The target was a nucleotidyltransferase family protein from an unclassified member of the Lentisphaerota, and the binder was a nanobody, numbered here sequentially along its chain.

Target sequence: MPQLNRLTKLSNAIRQMARRHNVAKVYVFGSCARGEENAESDIDILVEPNDQASLFDFMNLQDDLENLLQSKVDLVSKRGLHPYIKDDILKEAIEL

Starting nanobody: QVQLVESGGGLVQPGGSLRLSCAASGFTSSIIAMAWFRQAPGKEREGVSWLDLDDGSATYVDSVKDRFTISRHNANNTVYLQMNMLKPEDTAIYYCAAATEKLRGLFPTLRFYWGQGTQVTVSS

Predicted complex (target, then binder):
């Protein structure tokens, strides 16, 4: 679980980045949250945007996270997810 | 290989105009939006404009409204930024960005790609 431990150690920085980009909450999910990542795994990040968020915010946040984490980051926004899919992600998601 | 190539930057006097181009190539996923960002020295990168490639709607930051226009070529993944009434505060490196959507199973994943940037300098 080296990426999950690293994400946890960086959680304050990640939350500050998210807040600057109109994102209220950030979760890790997928292989990193399950402890199944390998060297080629992307980091799956679920974001909960506030009402002010736009595409600019998501683009900037993804770039900031990739620079911080030195890994590819896939973003999924909680806004607009089908309820079935949202429930499945939230079962494994770990809030940072 | 995925590539975004900006062109059209340069030096211009205040009140002048420039047109930036961004050509996208090598994408295997659908591009759902293309955007322009800028970064002035010592400042954070800020959004300028984005174009929704499905419905054609354009969004602008307030500081460039009525001066800048984002548009696309009809037949390809090339977008333009027409910049009129340029001011010294518009001086920055301008970056093209593309947003793609790919389904992983049933959930959409957003990925963003960035060009290398083109310098715009507005100076007397």
């Amino acid at each position: 679980m080296p990426q999950l431990n690293r994400l946890t150690k960086l959680s304050n920085a990640i939350r500050q980045m998210a807040r600057r980009h109109n994102v209220a909450k950030v979760y890790v999910f997928g292989s990193c949250a399950r402890g199944e990542e390998n060297a080629e795994s992307d980091i799956d990040i679920l974001v909960e945007p506030n009402d002010q968020a736009s595409l600019f915010d998501f683009m900037n946040l993804q770039d900031d996270l990739e620079n911080l984490l030195q890994s590819k980051v896939d973003l999924v926004s909680k806004r607009g997810l089908h309820p079935y899919i949202k429930d499945d992600i939230l079962k494994e998601a770990i809030e940072l | 290989q995925v590539q975004l190539v900006e062109s059209g930057g340069g030096l211009v006097q205040p009140g002048g105009s420039l047109r930036l181009s961004c050509a996208a190539s090598g994408f295997t996923s659908s591009i759902i939006a293309m955007a322009w960002f800028r970064q002035a020295p010592g400042k954070e990168r800020e959004g300028v404009s984005w174009l929704d490639l499905d419905d054609g709607s354009a969004t602008y930051v307030d500081s460039v409204k009525d001066r800048f226009t984002i548009s696309r070529h009809n037949a390809n993944n090339t977008v333009y930024l027409q910049m009129n009434m340029l001011k010294p505060e518009d001086t920055a490196i301008y970056y093209c960005a593309a947003a793609t959507e790919k389904l992983r199973g049933l959930f959409p994943t957003l990925r963003f790609y960035w060009g290398q940037g083109t310098q715009v300098t507005v100076s007397s």

The structures described below were modelled, and every verdict on binding is a prediction computed from such a model, not a laboratory measurement.

The first design carried the swap T109N, in CDR3 of the nanobody. Predicted binding was reduced, and the starting nanobody remained the working design. T109 had made only light contact with the target's D74, L75 and V76, which lie on one strand. In the model of the new design, the N109 side chain took up no well-defined position against the target. Asparagine is more polar than threonine and lacks its methyl group, which may have made it a poorer neighbor for L75 and V76.

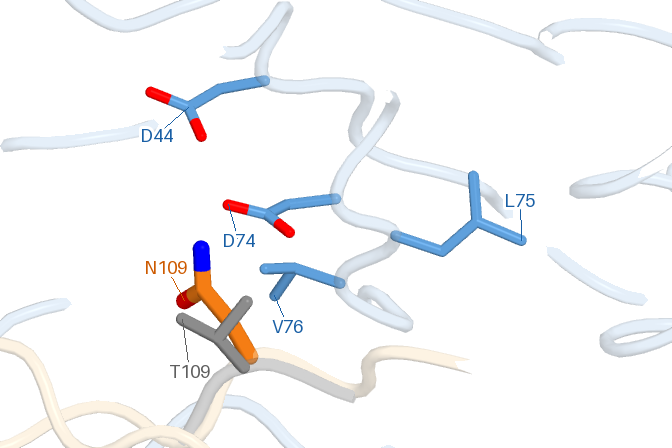
Close-up of the T109N swap, with the old side chain in gray, the new one in orange and the target residues D44, D74, L75 and V76 in blue. In every panel, a dashed line is a polar contact in that particular model; a bond that most other predictions lack is treated as absent in the text.

The next design made the swap L110W, one position further along CDR3. Predicted binding was improved, and L110W was carried forward into the working design. Before the swap, the backbone of L110 was hydrogen-bonded to the backbone of the target's L75, while its side chain had no lasting contact of its own. W110 kept that backbone pairing and also rested against the target's F58 and S77. The likeliest reason for the gain is the larger aromatic surface, which reached a target phenylalanine that leucine had not touched.

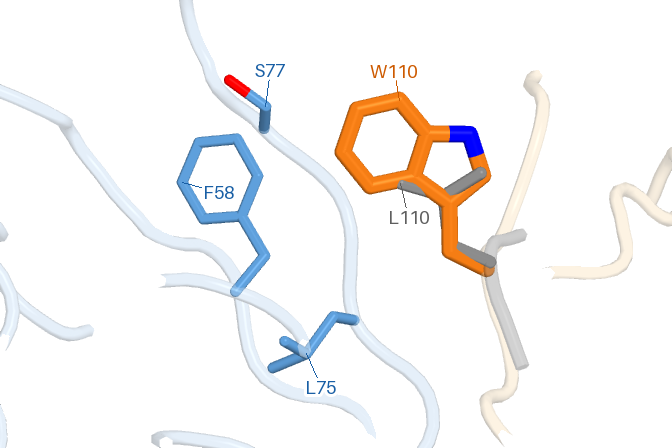
Close-up of the L110W swap, with the target residues F58, L75 and S77 drawn.

F112, near the end of CDR3, was then replaced in the design F112Y. The prediction was for reduced binding, so the working design kept its phenylalanine. F112 lay against L55, F58, M59 and Q62 on a helix of the target, and its backbone was hydrogen-bonded to Q62. Y112 preserved all of this in the model and even touched L75 as well. The contacts therefore do not explain the loss. One possibility is that the added hydroxyl, a polar group, was poorly suited to surroundings made up largely of L55, F58 and M59.

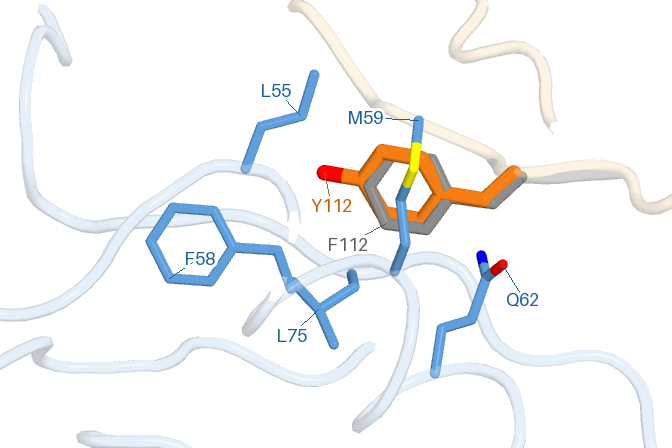
Close-up of the F112Y swap, with the target residues L55, F58, M59, Q62 and L75 drawn.

In the design F107I, an aromatic residue of CDR3 gave way to a smaller, branched aliphatic one. Binding was predicted to improve, and I107 joined W110 in the working design. F107 had been in contact with the target's F29, V76, I85 and I89. I107 gave up F29 but stayed against V76 on the strand and against I85 and I89 on a helix. Nearby, the binder's T109 also came into closer contact with D74. Isoleucine may simply have been a better match in size for these aliphatic neighbors, although the change at T109 could have contributed.

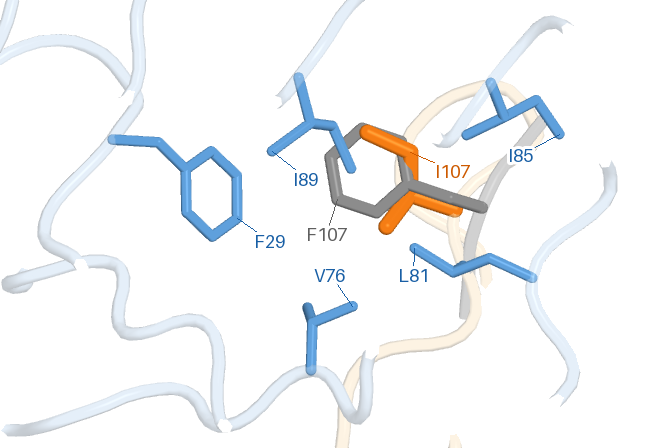
Close-up of the F107I swap, with the target residues F29, V76, L81, I85 and I89 drawn.

P108, the next residue along CDR3, was exchanged in the design P108E. This gave reduced predicted binding, and P108 was retained. The proline had been lying against L81, in a loop of the target. E108 lost that contact and only grazed L75, V76 and G80. The surrounding loop changed too: the binder's L106 gained contacts with the target's H82 and Y84, while I107 lost its contact with I89. The new contacts of L106 evidently did not compensate. The loss of the nonpolar contact between P108 and L81 is a plausible cause.

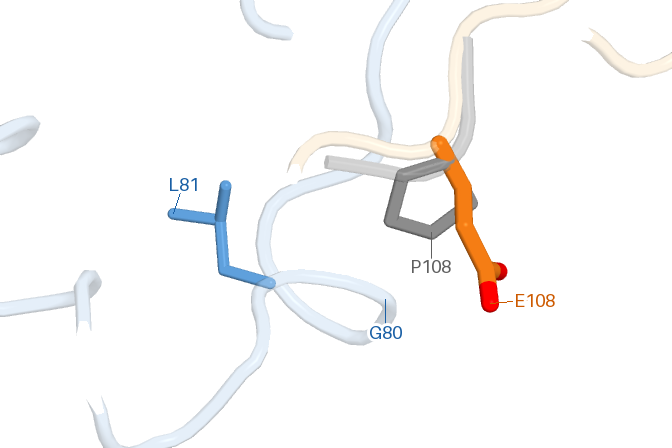
Close-up of the P108E swap, with the target residues G80 and L81 drawn.

The double design P108I/T109N put a nonpolar residue at position 108 and brought asparagine back to position 109. It, too, was predicted to bind less well than the working design, which was left unaltered. I108 had no more hold on L81 than glutamate had shown, and it merely brushed L75, V76 and G80. N109 kept the contact of T109 with D74 but lost the one with V76. As in the P108E design, L106 turned toward H82 and Y84, and I107 came away from I89. Since both swaps were made together, their shares of the loss cannot be separated. The result does suggest that nonpolar character alone was not enough to replace P108.

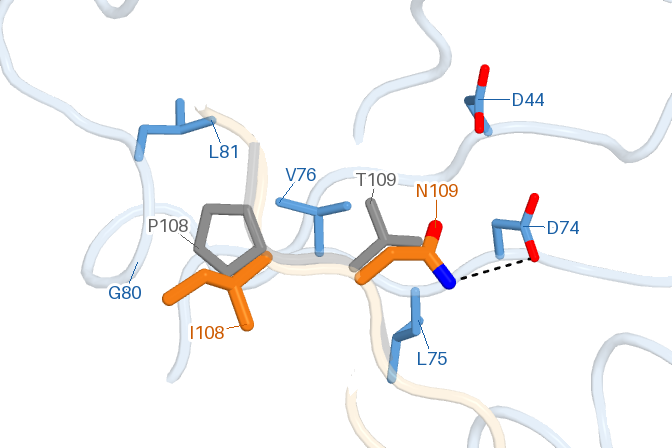
Close-up of the T109N and P108I swaps, with the target residues D44, D74, L75, V76, G80 and L81 drawn.

Another double design, T109V/W110L, placed valine at position 109 and returned position 110 to the leucine of the starting nanobody. Predicted binding was improved, and both swaps entered the working design. V109 kept the contact with D74 but not the one with V76. L110 gave up the contacts of W110 with F58 and S77, yet it retained the backbone pairing with L75, rested its side chain on that same residue, and gained a backbone hydrogen bond to Q62. Elsewhere in CDR3, A99 settled against L55, and R111 formed a salt bridge with E66 and lay closer along D74. A likely contributor is this additional pairing of opposite charges between R111 and E66, but the gain belongs to the pair of swaps and cannot be assigned to either one.

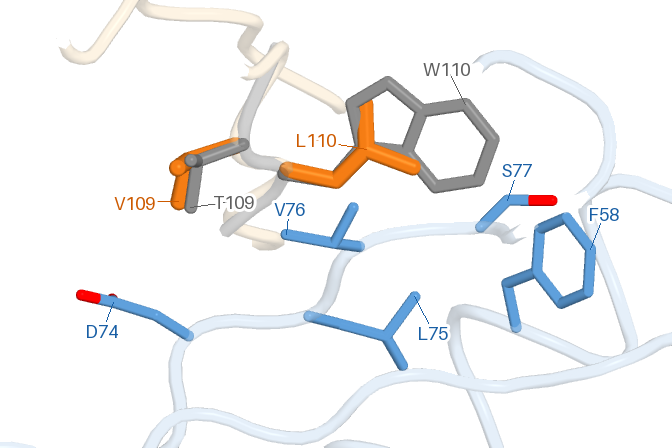
Close-up of the W110L and T109V swaps, with the target residues F58, D74, L75, V76 and S77 drawn.

The design L106G removed a whole side chain from CDR3. Predicted binding was unchanged, and the working design kept L106. The leucine had been in contact with the target's I85, which G106 scarcely touched. The salt bridge between R111 and E66 was also absent from this model. That the prediction did not move suggests that the leucine side chain contributed little at this edge of the interface.

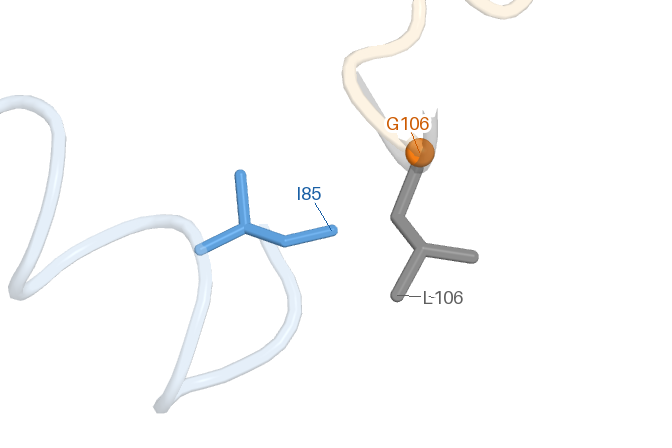
Close-up of the L106G swap, with the target residue I85 drawn.

The design D52R reversed a charge in CDR2. It left predicted binding about where it had been, and D52 stayed in place. Neither the aspartate nor the arginine had a steady contact with the target, which fits the lack of effect. There were small differences at a distance: A99 lost its contact with L55, and R111 no longer sat close to the like charge of K72.

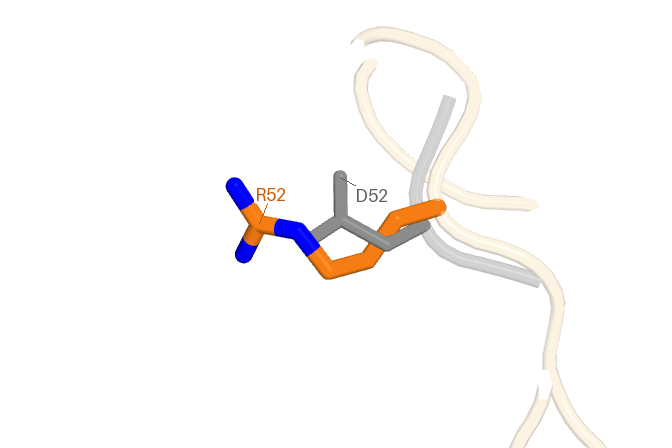
Close-up of the D52R swap, with no target residue close enough to be drawn.

S30E/K102R paired a swap in CDR1 with one in CDR3. The design showed no real change in predicted binding, and neither swap was adopted. S30 had no steady contact with the target, and nor did E30. K102 had none either, but R102 formed a salt bridge with D74. At the same time, R111 lost its salt bridge with E66 and its close packing along D74. The new charge pairing may thus have been offset by the weakening around R111, though a design with two swaps cannot settle the point.

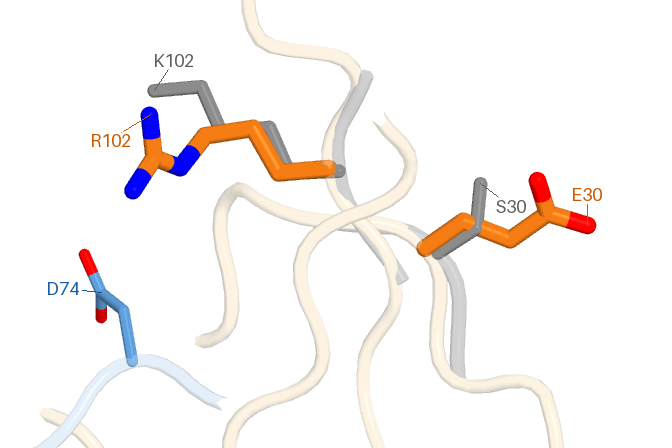
Close-up of the K102R and S30E swaps, with the target residue D74 drawn.

The design D52R/L106G combined two swaps that had each been modelled alone. Predicted binding was again much the same, so the working design went on with D52 and L106. R52 remained without a steady target contact, and G106 made only slight contact with I85 where L106 had lain against it. The small contribution inferred for both original side chains therefore held when they were replaced together.

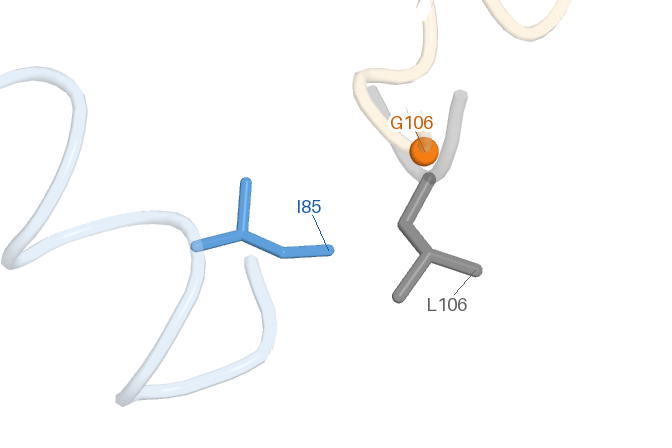
Close-up of the L106G swap in the D52R/L106G design, with the target residue I85 drawn.

A99T exchanged a small CDR3 residue for a slightly larger, polar one. Predicted binding was reduced, and A99 was kept. The alanine had been resting on L55, on the target's helix, whereas T99 made only faint contact with L55 and M59. Other parts of CDR3 were affected as well. P108 lost its contact with L81, and R111 lost both its salt bridge with E66 and its side-chain hydrogen bond to the backbone of V73, while F112 gained a contact with L75. The extra bulk and polarity of threonine may have been hard to accommodate beside L55, with the losses at P108 and R111 adding to the cost.

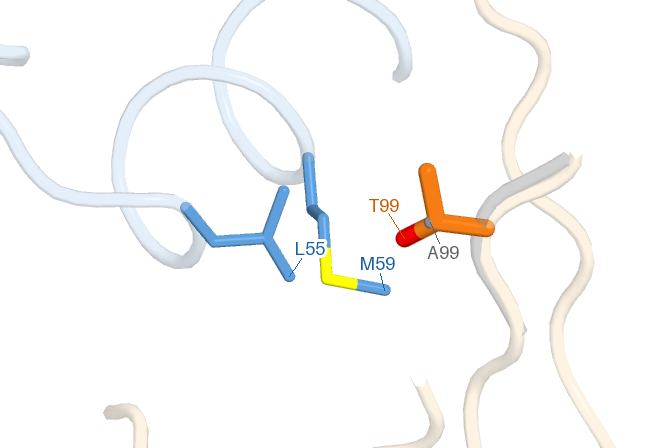
Close-up of the A99T swap, with the target residues L55 and M59 drawn.

The design R104Y/I107V altered a charged and a nonpolar position of CDR3 together. It was predicted to bind less well, and both original residues remained. R104 had formed salt bridges with the target's D44 and D74, while Y104 found no steady contact. V107 still lay against V76 and I89 but no longer reached I85. The loss of a positive charge facing two aspartates is a likely part of the explanation. The shorter valine may also have mattered, and the design does not distinguish between them.

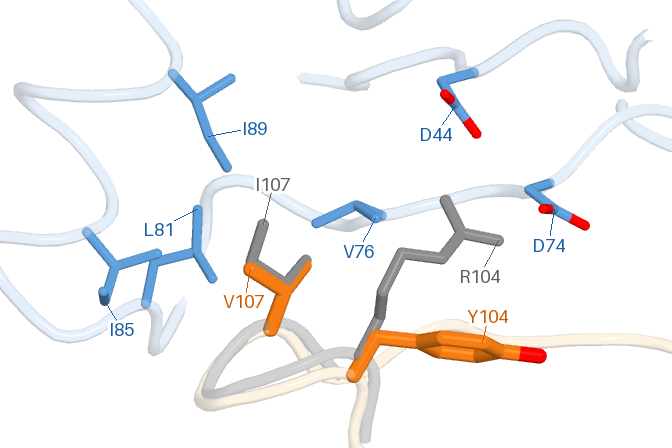
Close-up of the I107V and R104Y swaps, with the target residues D44, D74, V76, L81, I85 and I89 drawn.

In the design E101Q, a CDR3 glutamate became its uncharged counterpart. Predicted binding was essentially unchanged, and E101 was left as it was. Neither side chain had a steady contact with the target, so the lost charge probably had little to act on. The model also showed I107 without its contact to I85, a difference that did not alter the prediction.

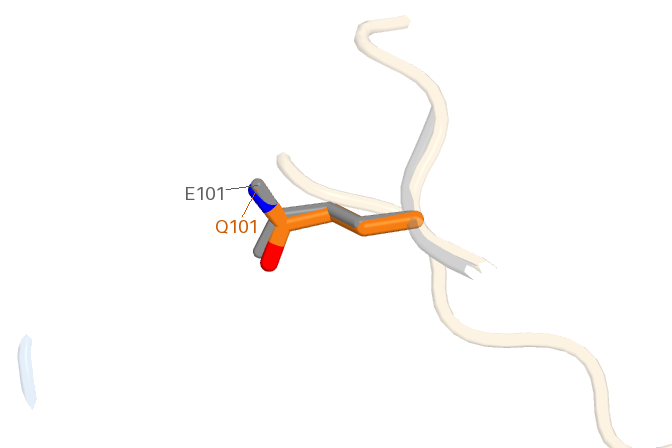
Close-up of the E101Q swap, with no target residue close enough to be drawn.

G56D/L106G joined a CDR2 swap to the glycine already modelled at position 106. The prediction held steady, and the working design was not altered. Position 56 had no steady target contact as glycine or as aspartate, and G106 once more made only marginal contact with I85. A negative charge at position 56 therefore seems to have been tolerated without being useful.

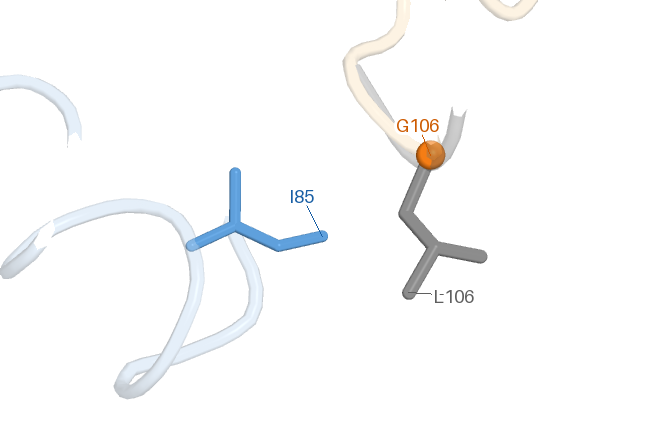
Close-up of the L106G swap in the G56D/L106G design, with the target residue I85 drawn.

The design P108G took away the proline side chain altogether. Predicted binding was reduced, and P108 stayed. Its contact with L81 disappeared, and G108 only skimmed L75 and V76. L106 moved into contact with H82 and Y84, as it had with glutamate or isoleucine at position 108. The shared feature of these designs was the lost contact with L81, which again offers the simplest reason. Proline's restraint on the loop may also matter, but the contacts cannot show this.

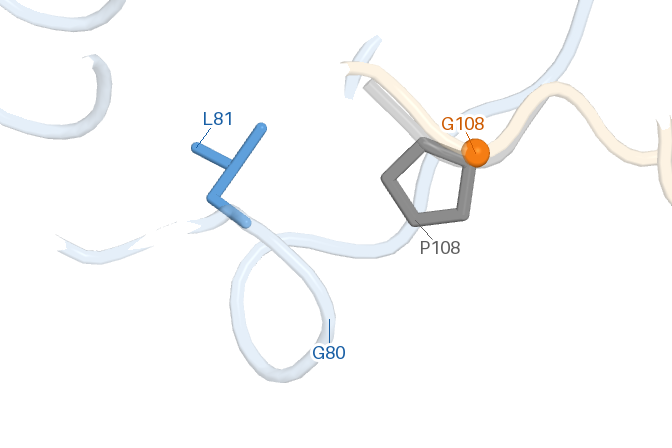
Close-up of the P108G swap, with the target residues G80 and L81 drawn.

R111I replaced a charged CDR3 residue with a nonpolar one. Predicted binding was reduced, and R111 was retained. The arginine had formed salt bridges with E66 and D74, lain along K72 and D74, and made a side-chain hydrogen bond to the backbone of V73, despite the nearby like charge of K72. I111 did no more than touch K72. A97 also lost its contact with M59, A99 its contact with L55, and L110 its backbone hydrogen bond to Q62. New contacts from I32 to L55 and from F37 to N60 did not make up for this, and E44 of the binder came close to the like charge of the target's D64. An uncharged side chain could not pair with E66 or D74, which probably accounts for much of the loss.

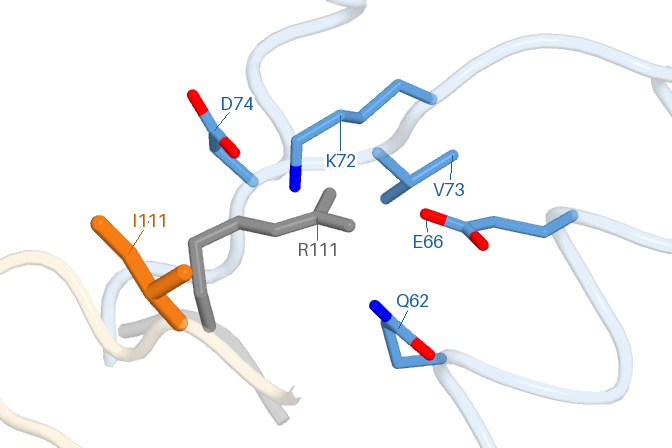
Close-up of the R111I swap, with the target residues Q62, E66, K72, V73 and D74 drawn.

The best design overall was therefore the one reached with T109V/W110L. It differed from the starting nanobody only by F107I and T109V, since position 110 had returned to leucine, and its predicted binding was much improved over the start.

Final design: QVQLVESGGGLVQPGGSLRLSCAASGFTSSIIAMAWFRQAPGKEREGVSWLDLDDGSATYVDSVKDRFTISRHNANNTVYLQMNMLKPEDTAIYYCAAATEKLRGLIPVLRFYWGQGTQVTVSS

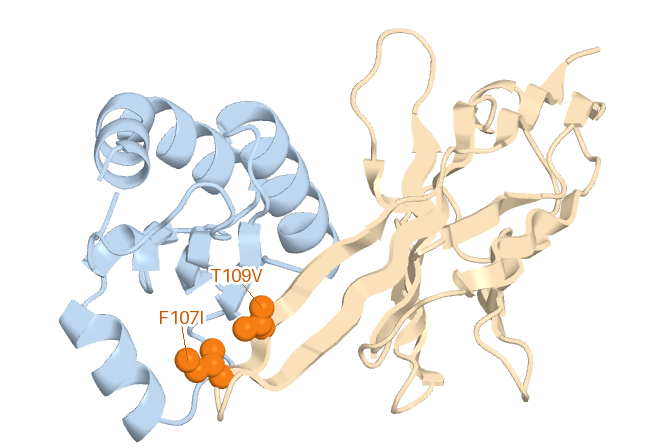
The whole final complex, with the target in pale blue, the binder in pale orange, and the side chains that differ from the start shown as orange spheres.

Taken together, the predictions favored a binder that addressed this target mainly through CDR3, with nonpolar side chains on its helices and positive charge beside its acidic residues. At position 112, phenylalanine against L55, F58 and M59 was preferred to tyrosine. At position 99, a residue as small as alanine suited the space beside L55 better than threonine did. Position 107 favored isoleucine over phenylalanine against V76, I85 and I89; valine was modelled there only alongside R104Y, so its own effect remains open. Proline at position 108, in contact with L81, was preferred to glutamate and glycine, and isoleucine fared no better in a design that also carried T109N.

Arginine at position 111 was clearly favored over isoleucine, in keeping with its pairing to E66 and D74. Arginine at position 104, facing D44 and D74, probably matters for the same reason, although its replacement was never modelled alone. At position 109, asparagine was unfavorable by itself, while valine appeared only in an improved design that also changed position 110. There, tryptophan improved on leucine in the early background, yet leucine served well beside V109, so the preference seems to depend on the neighboring residues.

Swaps at positions 30, 52, 56, 101 and 102 did not shift the predictions, even where a new salt bridge appeared, and trimming L106 to glycine cost nothing evident. The predictions thus advise against spending changes on residues without steady contacts, against removing the arginine that faces the acidic patch, and against disturbing the close fit of A99, P108 and F112.